User: The target is a DUF4258 domain-containing protein from the Microgenomates group, possibly a single domain of it: MDKNYGGIIWTNHAISRMRDRGIKQSDAWAVWKNPDKSEYSKSKGGWVYERTFGRVTIGVVAKKSENNEWLILSVWSRLR

The starting binder is a nanobody: EVQLVESGGGLVQAGGSLRLSCVASGIILDDKFLAWYRQPPGNERDWVATIIDDYTFYADSVKGRFTVSRDNAKNTLYLQMNSLEPEDTATYYCWDYDDDIWGQGTLVTVSS

Backbone model:
Amino acid sequence: MDKNYGGIIWTNHAISRMRDRGIKQSDAWAVWKNPDKSEYSKSKGGWVYERTFGRVTIGVVAKKSENNEWLILSVWSRLR
Amino acid sequence: EVQLVESGGGLVQAGGSLRLSCVASGIILDDKFLAWYRQPPGNERDWVATIIDDYTFYADSVKGRFTVSRDNAKNTLYLQMNSLEPEDTATYYCWDYDDDIWGQGTLVTVSS
């Protein structure tokens, strides 16, 4: 997996979660780029974006850094 | 048994400093999504700081005063709190987002 995939930054944590959960990086990027749902979460320290792909909802936590670069902090999935 | 145990809280005068520790047992904190939260008396838990990899993020109310860090060799998360104000009075909790585990909390009281 590429730490700079799609022109944004991915934490080692996010990459590890995608690998462990079998989440395609291209799908996680699509969630950030064009989410179905967005919400700022104090508890997660950033924007929570979600998108449903068939029976699977994929989510990301994203924050814009001080350098105006997007950073993907975490990635998860669940069945809908 | 998996536990997070906070320590280092106490009574401190405004302008003072404290360092909180959160020691993990039964899990390894390396590469975890970790955070500090605080609950002021009579209020909800509020996010304070997050550490993921080497990235750190802070609530606006604590930026420049608080520093979150991690020592993987000691399996410990830290919060260095400087220039403390009375509104920093709260019970401070550490949180492992990945495993959804909270510590028991450590009380910080800042007197004027």

Where do they meet?

Expert: Everything here, structures and outcomes alike, is computed and has not been verified by measurement. Numbering runs sequentially along each chain, not by an antibody scheme.

The binder's CDR2 lies against target T11, N12, H13, K63, L71 and L73. CDR1 and CDR3 also reach target H13 and K44, with CDR3 extending to R17, while framework W47 rests on target K42.

User: Binder D53 touches target T11 and hydrogen-bonds to the backbone of N12 and H13. Binder D98 hydrogen-bonds to target H13 and forms a salt bridge with R17. How does D53E/D98K look for binding?

Expert: Very poor: predicted binding deteriorates sharply, and no reliable pose emerges. Lysine may repel target R17 and glutamate may overreach the backbone, but this variant cannot separate the two.

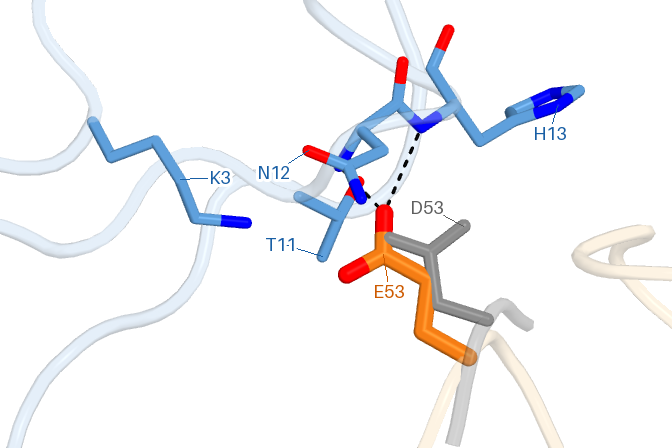
D53E is shown with the old side chain gray, the new one orange, and target K3, T11, N12 and H13 blue. The close-ups each come from a single predicted structure, whose polar contacts are dashed; a bond that most other predictions lack is treated as absent in the text.

User: Binder Y55, in CDR2, rests against target T11 and L71. If we make Y55R, do we lose affinity?

Expert: Yes, predicted affinity falls, and the binder's placement becomes uncertain. A flexible, charged arginine probably suits this largely nonpolar patch less well than a ring does.

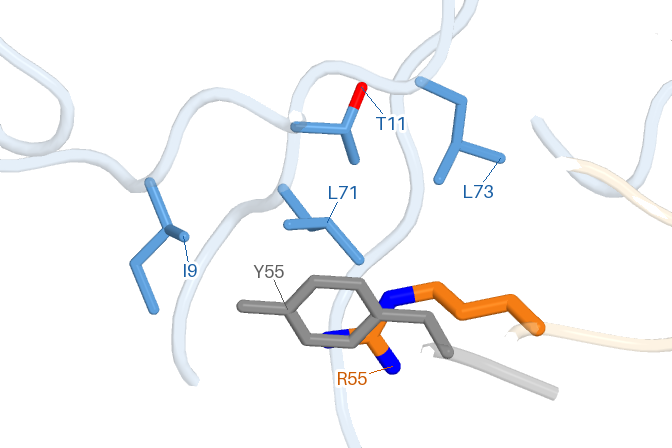
Y55R is shown with target I9, T11, L71 and L73.

User: Binder D31, in CDR1, has a backbone hydrogen bond with target H13. Estimate whether D31N improves, impairs, or maintains binding.

Expert: It likely improves binding, and this variant becomes the running best. The asparagine only grazes target N12 and H13, so the contacts do not explain the gain.

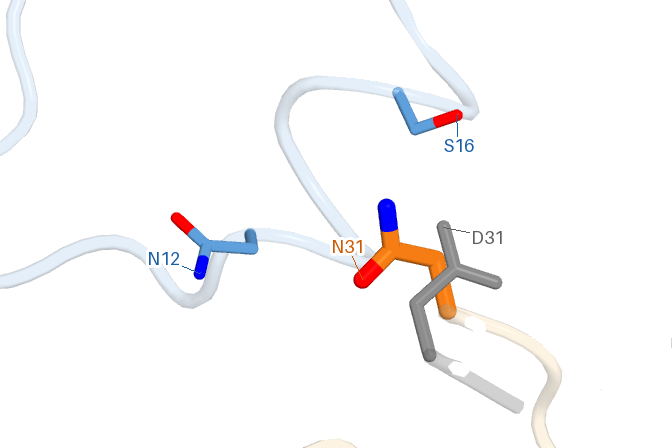
D31N is shown with target N12 and S16.

User: Binder F57, in CDR2, lies against target G45, K63 and L73. How does F57H look?

Expert: Unremarkable, with predicted binding about the same, so F57 stays. Histidine touches target K44 and G45 and hydrogen-bonds to the backbone of K42, S43 and G45, while binder I52 gains target L73. The polar bonds may just offset the phenyl ring's lost packing.

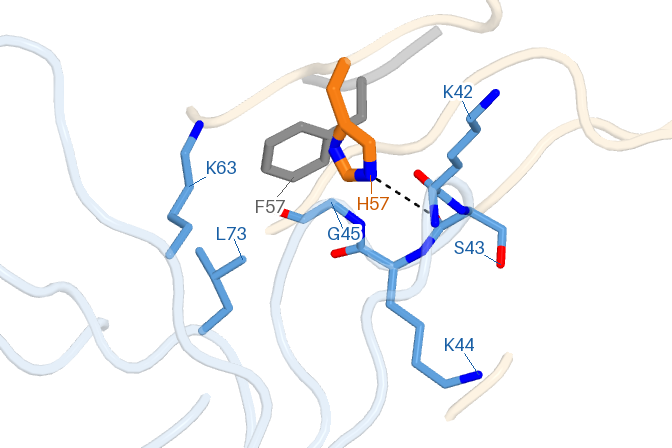
F57H is shown with target K42 through G45, K63 and L73.

User: Binder F33, in CDR1, contacts target K44 and S74, and binder Y55 now covers target T11, L71 and L73. Does F33T/Y55N cost affinity?

Expert: Yes, computed affinity falls steeply, with no dependable pose. Replacing two rings with small polar groups plausibly removes too much packing, though neither substitution can be blamed alone.

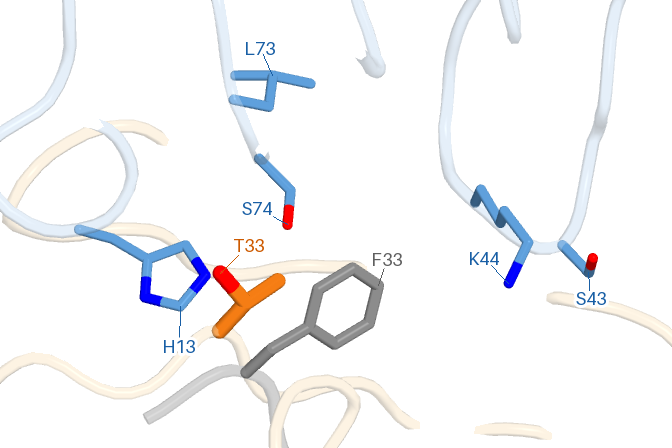
F33T is shown with target H13, S43, K44, L73 and S74.

User: Binder I52, in CDR2, touches target H13, and Y55 covers that same patch. What is your estimate for I52L/Y55T?

Expert: It likely impairs binding severely. The pose is unresolved, so the cause could be leucine's different branching, the missing ring, or both.

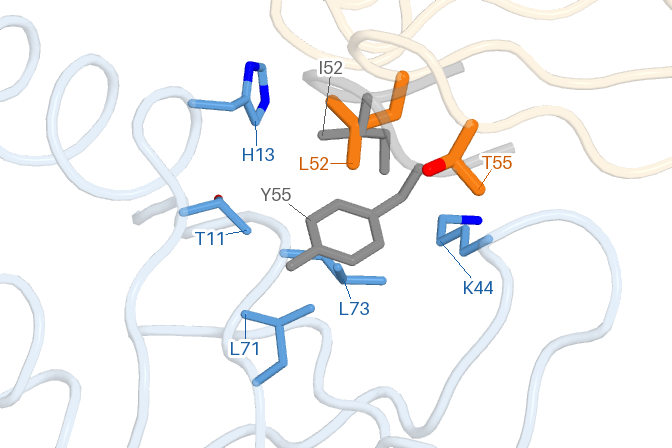
I52L/Y55T is shown with target T11, H13, K44, L71 and L73.

User: Binder D53 holds the target backbone at N12 and H13, and binder D98 engages target H13 and R17. How does D53H/D98N look?

Expert: Predicted binding is much worse, and the binder has no settled placement. Losing two carboxylates probably weakens both the backbone bonds and the attraction to target R17, in unknown shares.

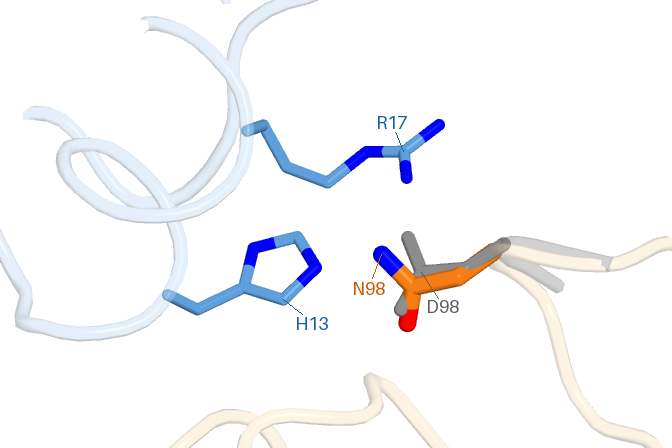
D98N is laid onto the earlier design's pose, beside target H13 and R17.

User: Binder N31 grazes target N12 and H13, while binder D54, in CDR2, has no steady partner. If we make N31D/D54G, do we lose affinity?

Expert: Yes, a large loss is predicted, without a trustworthy pose. The variant undoes the earlier favorable substitution, and glycine may also loosen CDR2.

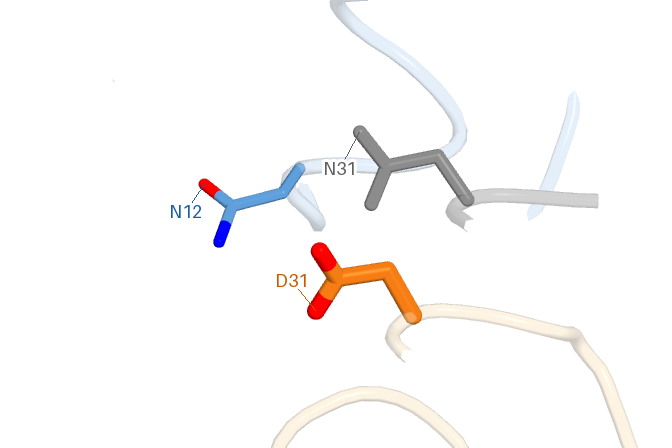
N31D is shown with target N12.

User: Binder F57 still meets target G45, K63 and L73. Would F57L improve, impair, or maintain binding?

Expert: It likely impairs it. Leucine keeps only target G45, although binder I52 picks up target L73. Since histidine is tolerated, a flat aromatic ring seems to fit here better than a branched chain.

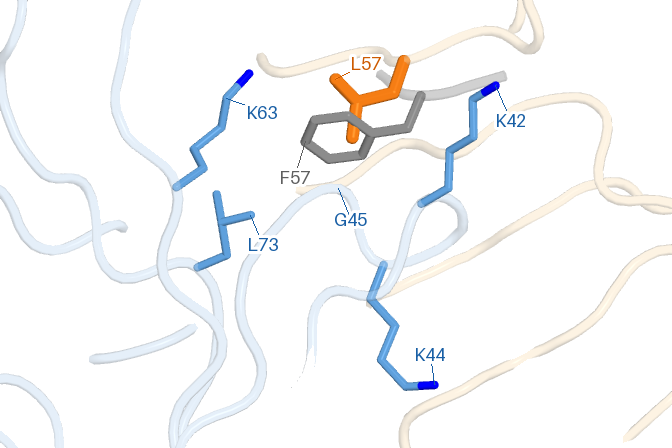
F57L is shown with target K42, K44, G45, K63 and L73.

User: Binder D98, in CDR3, hydrogen-bonds to target H13 and pairs with R17. How does D98M look?

Expert: Very poor: modelled binding deteriorates greatly, and no clear pose remains. Methionine cannot form the salt bridge and accepts hydrogen bonds poorly, so this single substitution suggests that the aspartate is an anchor.

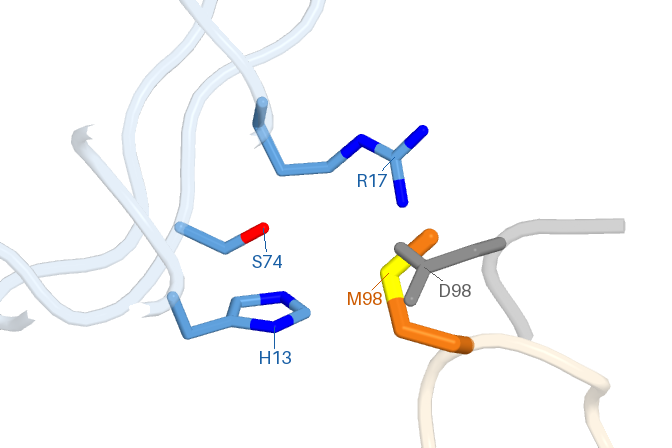
D98M is shown with target H13, R17 and S74.

User: Binder F33 contacts target K44 and S74, and binder F57 contacts target G45, K63 and L73. Do we lose affinity with F33S/F57W?

Expert: No, we are predicted to gain it, and both join D31N in the running best. Serine touches target H13. Tryptophan lies against target S43, K44, G45 and L73 and hydrogen-bonds to the backbone of K42 and S43. Elsewhere, binder I52 gains target L73, binder D53 gains target T11, and binder Y97 loses target K44.

Tryptophan may combine phenylalanine's packing with histidine's hydrogen bonding, but the credit belongs to the pair of substitutions.

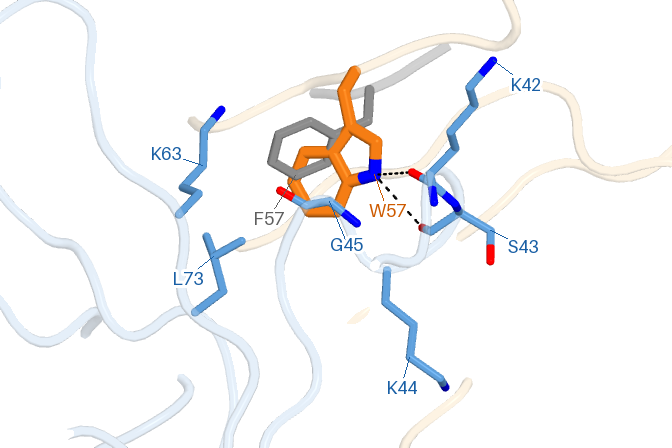
F57W is shown with target K42 through G45, K63 and L73.

User: Binder D53 touches target T11 and N12 and bonds to the backbone of N12 and H13. Estimate the effect of D53E alone.

Expert: It likely impairs binding. Glutamate hydrogen-bonds to target N12 but loses T11 and the H13 backbone. Binder S33 trades packing for a hydrogen bond with target H13, and binder I52 and D98 lose packing against target L73 and H13, respectively. With charge unchanged, the extra length is the probable cause.

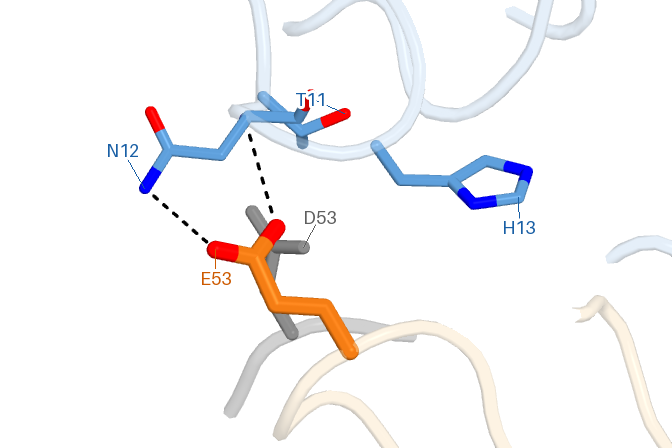
D53E is shown with target T11, N12 and H13.

User: Binder I52 sits against target H13 and L73. How does I52F look for binding?

Expert: Binding is expected to deteriorate badly, and no convincing pose is found. The rigid ring may be too bulky for the space isoleucine fills.

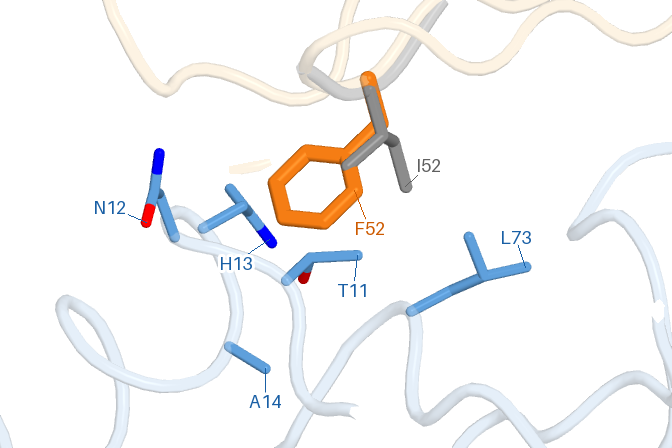
I52F is laid onto the earlier design's pose, near target T11 through A14 and L73.

User: Binder Y97, in CDR3, now has no stable contact with the target. If we make Y97E, do we lose affinity?

Expert: No, predicted affinity rises greatly, and Y97E enters the running best. Glutamate forms a salt bridge with target K44, apparently turning an idle position into a partner for this lysine-rich stretch.

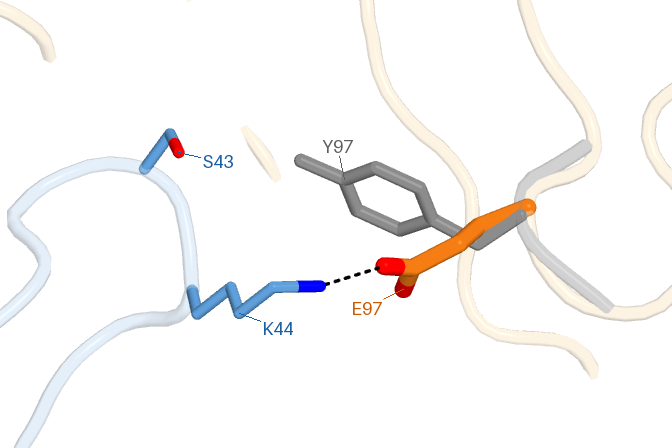
Y97E is shown with target S43 and K44.

User: Binder S33 touches target H13, and binder I52 now meets target T11, H13 and L73. What do you estimate for S33T/I52N?

Expert: It likely impairs binding heavily, leaving the pose uncertain. Polar asparagine probably replaces isoleucine's nonpolar packing poorly, though threonine may contribute.

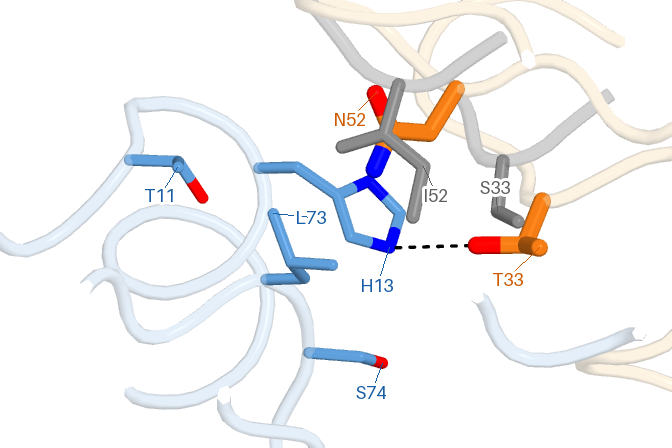
S33T/I52N is shown with target T11, H13, L73 and S74.

User: How does S33T look alone, changing just the serine against target H13?

Expert: Poor: predicted binding deteriorates, though less than with the pair. Threonine hydrogen-bonds to target H13, and binder N31 gains bonds to target S16 and the H13 backbone, but binder D98 loses packing against target R17. Disturbing that anchor may outweigh the added bonds.

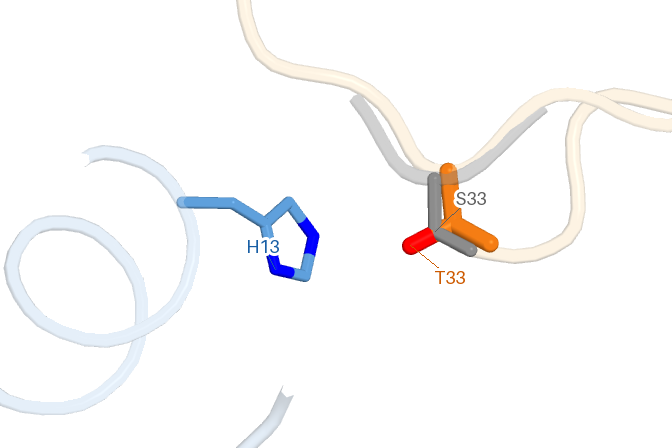
S33T is shown with target H13.

User: Binder D53 engages target T11, N12 and H13, and binder Y55 covers target T11, L71 and L73. Estimate whether D53G/Y55F improves, impairs, or maintains binding.

Expert: It likely impairs it greatly. Glycine makes no lasting contact, while phenylalanine keeps target L71 and L73 but not T11. Binder S33 loses target H13, and binder I52 loses target T11 and L73. The missing aspartate bonds are a plausible cause, but the tyrosine hydroxyl may matter too.

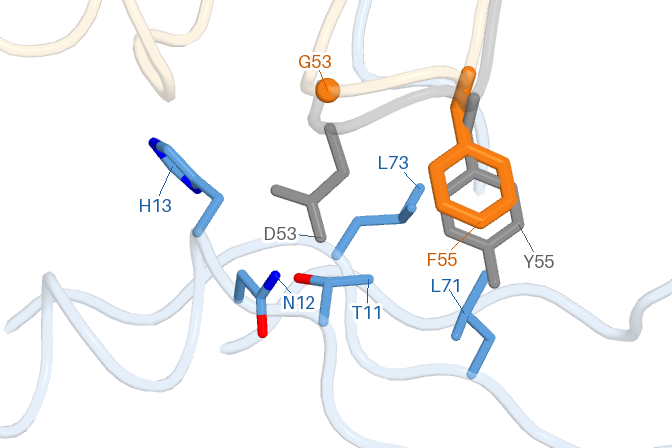
D53G/Y55F is shown with target T11, N12, H13, L71 and L73.

User: Which design is best overall?

Expert: D31N/F33S/F57W/Y97E, which has a confidently modelled interface and is predicted to bind far better than the start: EVQLVESGGGLVQAGGSLRLSCVASGIILDNKSLAWYRQPPGNERDWVATIIDDYTWYADSVKGRFTVSRDNAKNTLYLQMNSLEPEDTATYYCWDEDDDIWGQGTLVTVSS

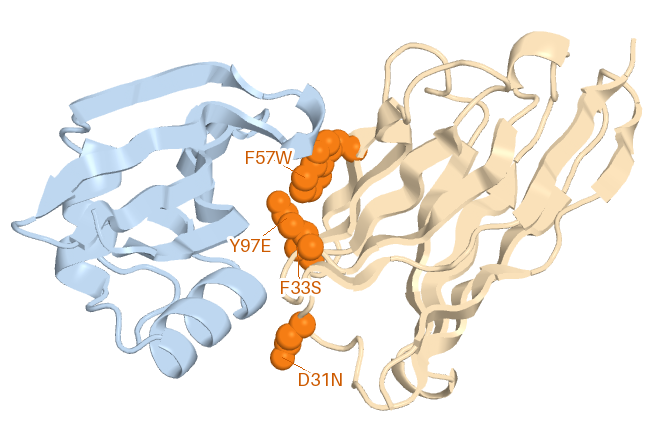
The whole complex is shown with the target pale blue, the binder pale orange, and side chains that differ from the start as orange spheres.

User: What does this target want from a binder?

Expert: The predictions favor acidic partners for its basic residues: binder D98 for target R17, binder E97 for target K44, and framework D60, which no variant probes, for target K42. They also favor a short aspartate at binder position 53, bonding to the target backbone at N12 and H13.

For the target's T11, L71 and L73 patch, they favor isoleucine at binder position 52 and tyrosine at 55. Binder position 57 appears to need an aromatic ring, with tryptophan doing best when paired with serine at 33. Asparagine is preferred to aspartate at 31, for unclear reasons.

They argue against removing the binder's acid at 98, lengthening it at 53, placing a bulky or polar group at 52, or using arginine or small polar residues at 55, leucine at 57 or threonine at 33. The warnings about small polar residues at 52 and 55 are less certain, since they rest on paired substitutions.